Mutating a minibinder against a DUF4142 protein

The target is a DUF4142 domain-containing protein from Bdellovibrionota.

Target sequence: MQNRMKSWIALTTLAFLAGGAFAAEMADKPAATPPNDAEIAQIVLTADNGEIDAAKLAKKRTKNADVKAFAEMMIDQHRAVTKDTKQLAKKIKLKPRESAASRDLKESSKTADKALKEKKGADFDRAYVDQMVADHQAVLDTIDNQLLPNAQNAELKALLTKVRPAVAEHLEHAKELQAKLGEPNAG

Starting binder sequence: MSRSERERERELRAAMERAKEVLRQAGRGREEAAFLLFLFLFRQYGFDREEARRLFEEAKREVA

All structures and binding effects described here are computed, not measured.

Q: What does the binder mutation R18→N do?

A: It is predicted to diminish binding sharply. R18, in the binder's first helix, rests against target D141, and the variant has no reliable placement. Asparagine probably lacks the reach and charge to suit that aspartate.

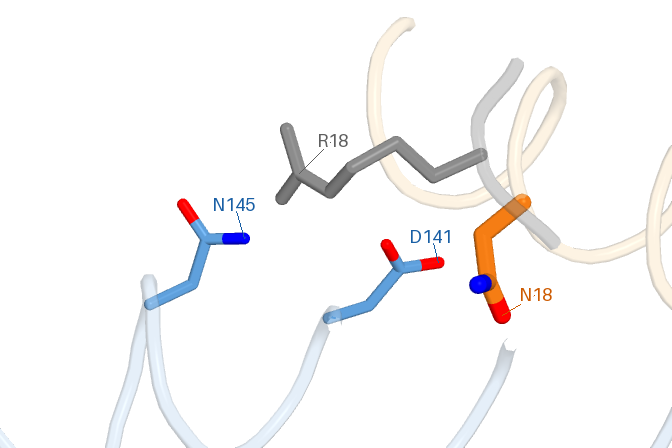
R18→N overlaid on the parent's pose, with the old side chain gray, the new one orange, and target D141 and N145 blue. These views use one predicted model apiece and draw its polar contacts as dashes; the discussion ignores those that don't recur across predictions.

Q: How do Y45→H and L55→D fare together?

A: The modelled interface deteriorates badly. Position 45, in the second helix, only grazes the target either way. In the third helix, aspartate replaces leucine against target F22 and lies near target E25. Charge repulsion may hurt, but neither mutation is isolated.

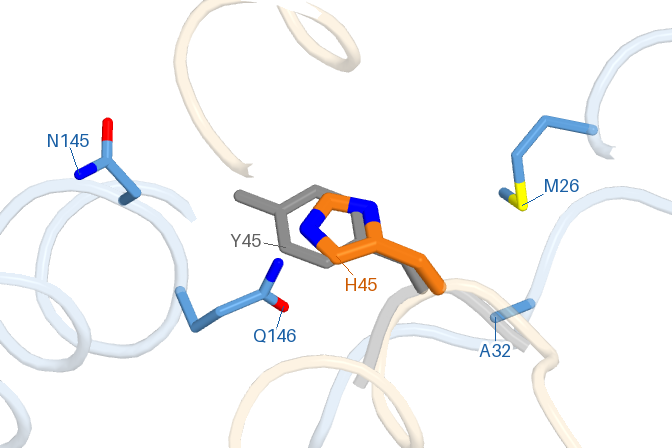
Y45→H beside target M26, A32, N145 and Q146.

Q: What about G29→V, in the loop after the first helix?

A: It is predicted to boost binding and joins the parent sequence. Glycine makes no lasting contact, whereas valine lies against target D130 and Q131, plausibly burying more surface. Binder R30 also gains a salt bridge to target E118.

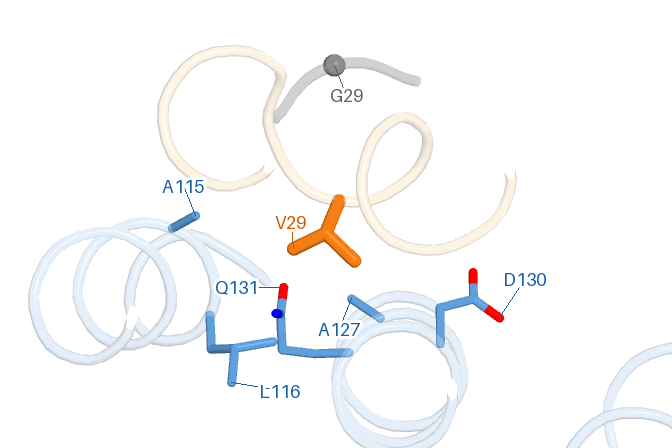
G29→V near target A115, D130 and Q131, with the old binder overlaid on the new pose.

Q: What follows from A15→L with A19→Q, both in the first helix?

A: A predicted loss. Neither alanine holds a steady contact; L15 reaches target D141, while Q19 finds no regular partner. The binder shifts, gaining some contacts but parting its R8 from target A27 and its V22 from target A138, perhaps an unfavorable trade.

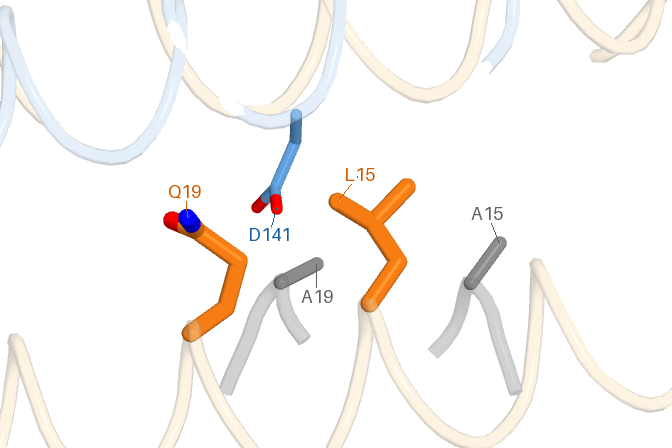
A15→L and A19→Q with target D141.

Q: And A19→Q paired with R30→D?

A: Predicted binding is about unchanged, so the parent sequence stays. Q19 brushes target Q137 and D141, and the binder shifts again. In the loop, D30 remains against target A115 but lacks arginine's salt bridge to target E118.

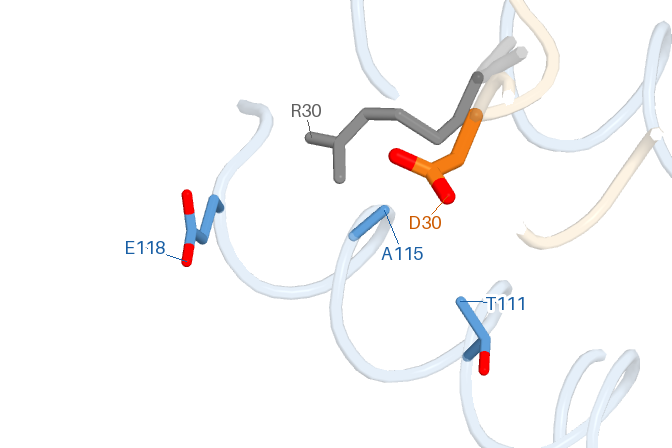
R30→D near target T111, A115 and E118.

Q: What happens with R8→V and L41→K?

A: The predicted loss is large, and no dependable pose emerges. In the parent, first-helix R8 touches target A27 and A31 and hydrogen-bonds to the backbone of target K29, while second-helix L41 covers target A138. Valine's side chain cannot make that bond, and lysine brings charge to a nonpolar contact; either could be responsible.

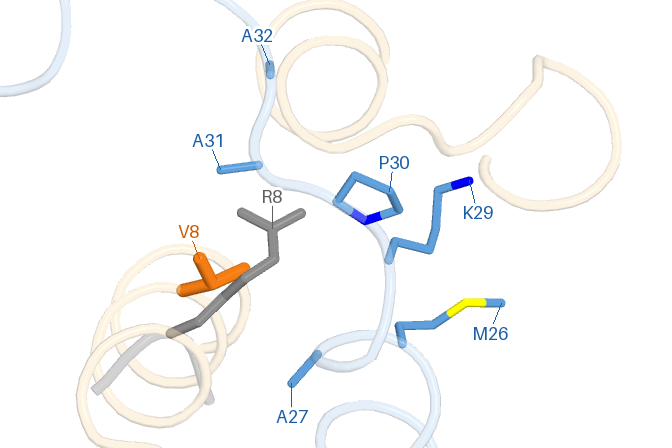
R8→V overlaid on the parent's pose near target A27, K29 and A31.

Q: What does A19→Q do alone?

A: The modelled interface deteriorates severely. Glutamine only skims target Q137 and A138, and binder R8 and V22 again lose contacts. Every trial with Q19 has moved the binder, suggesting that a small residue here helps it sit in place.

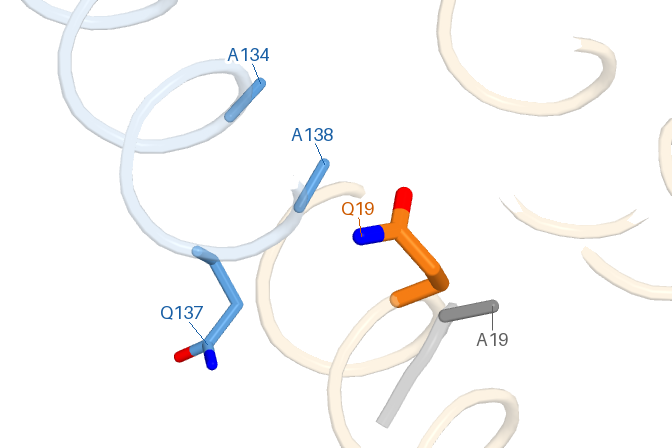
A19→Q beside target A134, Q137 and A138.

Q: And A15→L alone?

A: Predicted binding holds level, and the mutation is not kept. Like alanine, leucine has no steady target partner here. Binder Q44 and Y45 gain packing with target T142 and Q146, respectively, without evident benefit.

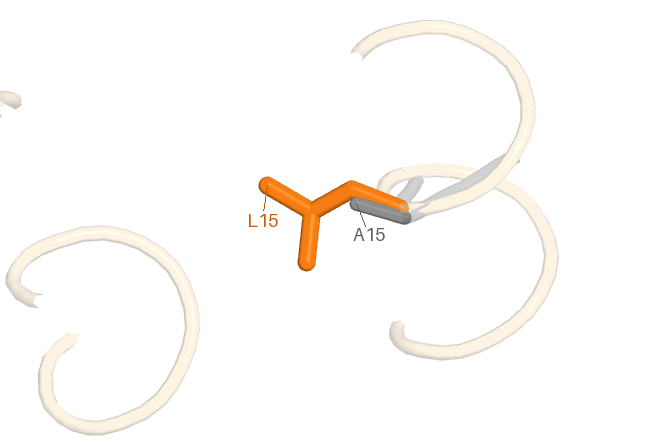
A15→L, with no target residue close enough to draw.

Q: How does the binder respond to V22→I with Q44→S?

A: With a large predicted loss. In the first helix, isoleucine meets the same target residues as valine: A134, Q137 and A138. In the second, serine hydrogen-bonds to target Q146, whereas glutamine bonds to target T142. Crowding at 22 or shorter reach at 44 might explain it.

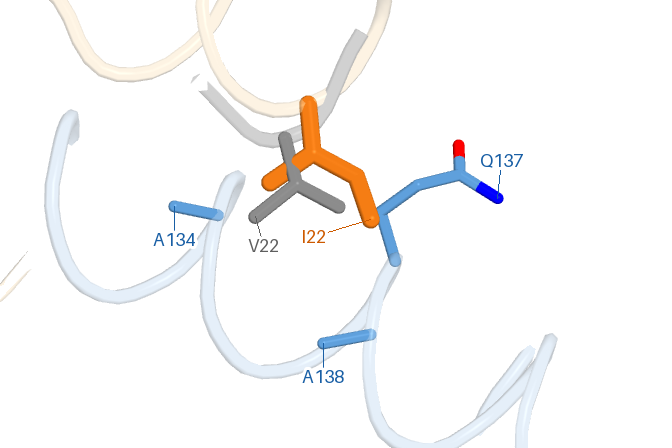
V22→I against target A134, Q137 and A138.

Q: What if Q44→S comes with E62→K?

A: Binding is predicted to diminish greatly, and the variant cannot be placed with confidence. Third-helix E62 only brushes target G19 in the parent. Suspicion falls on losing Q44's bond to target T142, though neither trial isolates Q44→S.

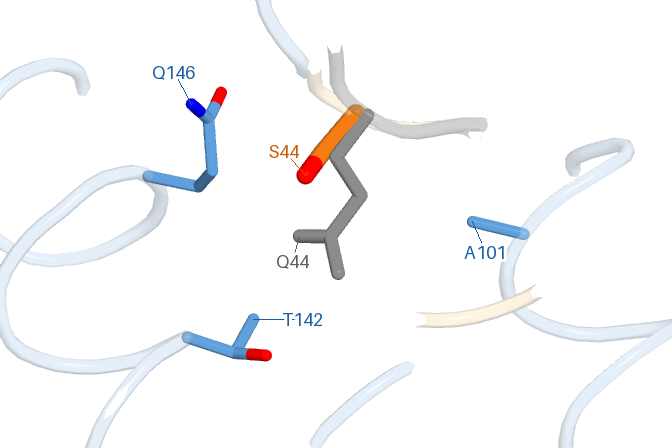
Q44→S near target A101, T142 and Q146.

Q: What comes of combining A15→L and R30→D?

A: The modelled interface improves, and both enter the parent sequence. L15 still lacks a steady partner, and D30 touches target A115 without the bridge to target E118. Binder Q44 and Y45 gain the same packing as with A15→L alone. Since that trial is neutral, R30→D appears to help, at least alongside L15, though the contacts do not show why.

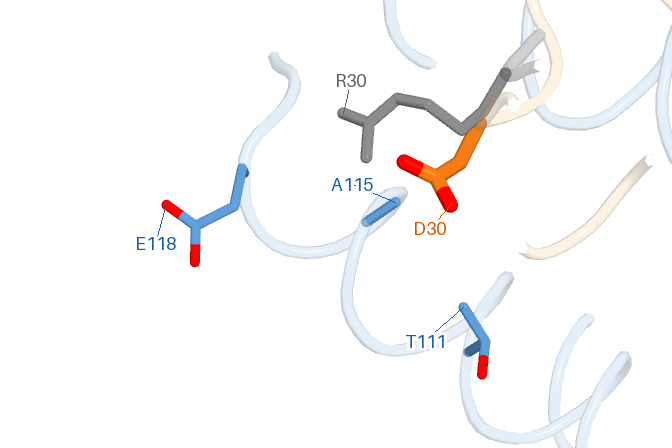
R30→D beside target T111, A115 and E118.

Q: What is the effect of L12→M and K20→R, in the first helix?

A: They are predicted to diminish binding. Methionine keeps leucine's contact with target M26, and position 20 engages nothing steadily either way. Binder R8 loses target A31 while binder L55 gains target M26, modest changes that leave the cause unclear.

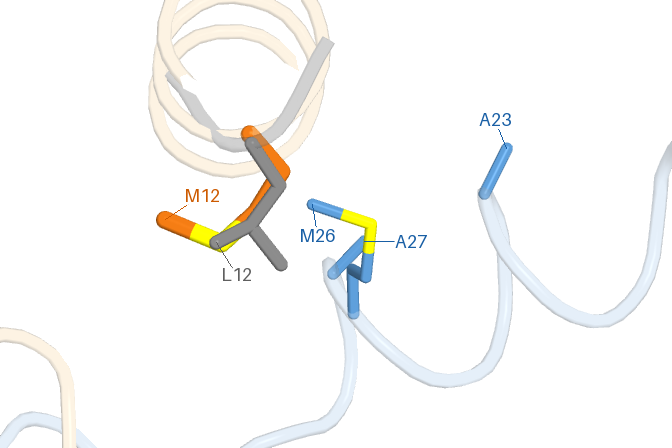
L12→M near target A23, M26 and A27.

Q: How about E62→L?

A: A large predicted loss results. Glutamate has no steady contact in this parent, while leucine meets target A18. The binder moves, its V22 leaving target A134 and Q137 and its R8 leaving target A31. The new hydrophobic contact may draw it away from more useful ones.

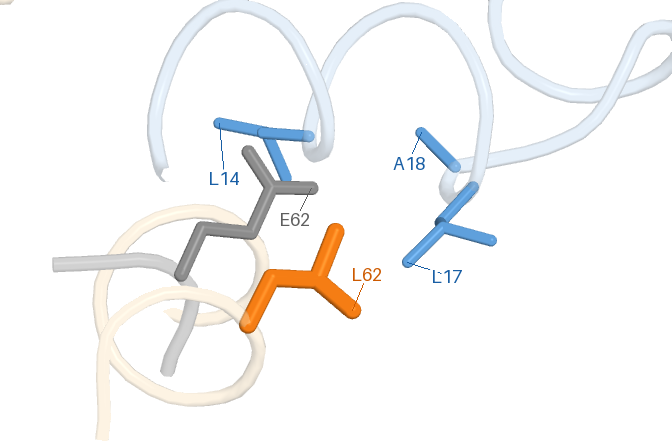
E62→L near target L14, L17 and A18, with the old binder overlaid on the new pose.

Q: What does reversing a first-helix charge with E5→R do?

A: The modelled interface is about as good as before, so E5 stays. Arginine forms a salt bridge with target D28 where glutamate has no lasting contact. Such a pair may add little if water competes for both charges.

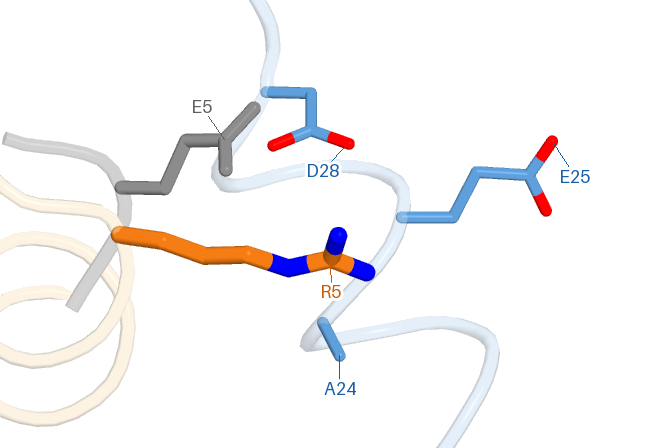
E5→R beside target A24, E25 and D28.

Q: And R28→F, in the loop after the first helix?

A: There is no clear predicted gain or loss, and R28 stays. Phenylalanine removes a positive charge near target R126 while keeping the contacts with target R126, A127 and D130, including a backbone hydrogen bond to D130. Backbone placement may matter more here than charge.

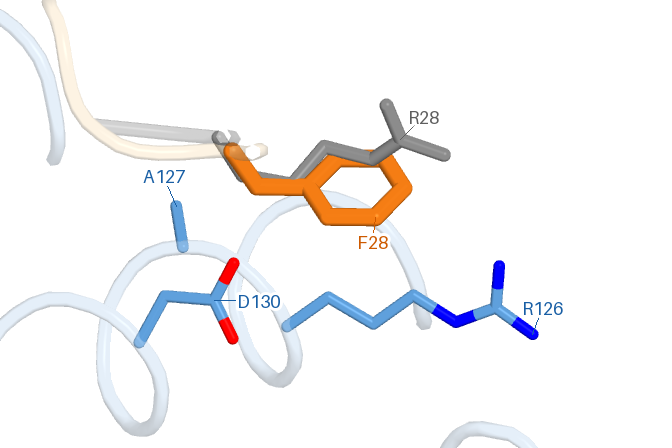
R28→F against target R126, A127 and D130.

Q: What happens with R18→Y?

A: The modelled interface deteriorates sharply. Tyrosine touches target A134 and Q137 and hydrogen-bonds to the A134 backbone, but the salt bridge to target D141 disappears, as does binder R8's bond to target K29. Together with R18→N, this suggests that the position needs a long, positive side chain.

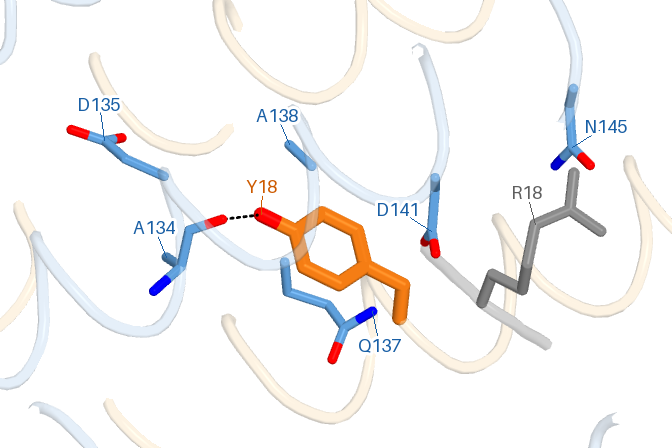
R18→Y near target A134, Q137 and D141.

The best design carries A15→L, G29→V and R30→D, a large predicted gain over the start, and its interface is modelled with confidence.

Final binder sequence: MSRSERERERELRALMERAKEVLRQAGRVDEEAAFLLFLFLFRQYGFDREEARRLFEEAKREVA

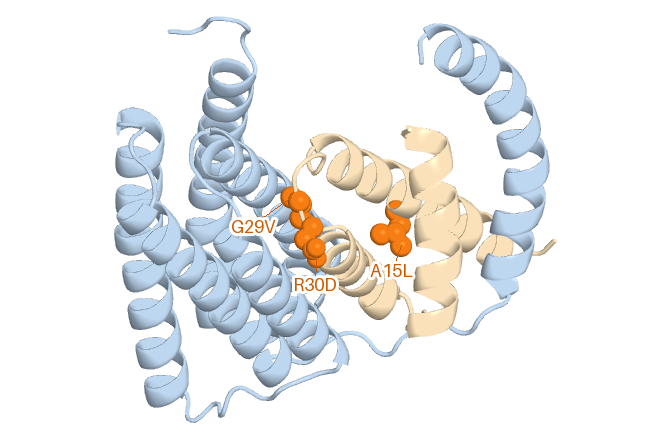
The final complex, with the target pale blue, the binder pale orange and side chains that differ from the start as orange spheres.

Q: What does this target want from a binder?

A: The predictions favor arginine at binder position 18 facing target D141, a small residue at 19, and valine over glycine at 29, against target D130 and Q131. They also favor binder D30 together with L15, while positions 5 and 28 tolerate the changes tried. Binder R8, V22, L41, Q44 and L55 look worth keeping, on evidence from paired mutations: long hydrogen-bonding side chains at 8 and 44, and nonpolar ones at the others.

The second helix supplies much of the remaining modelled interface through positions never mutated. Binder A33 and L36 sit against target S108, aromatic F40 nestles among target I43, A101, L105 and T142, and R43 pairs with target D104.

The predictions argue against replacing binder R18 with a neutral residue, placing glutamine at 19 or leucine at 62, and, less certainly, putting charges into nonpolar contacts. An added contact need not improve predicted binding, especially when it displaces existing ones.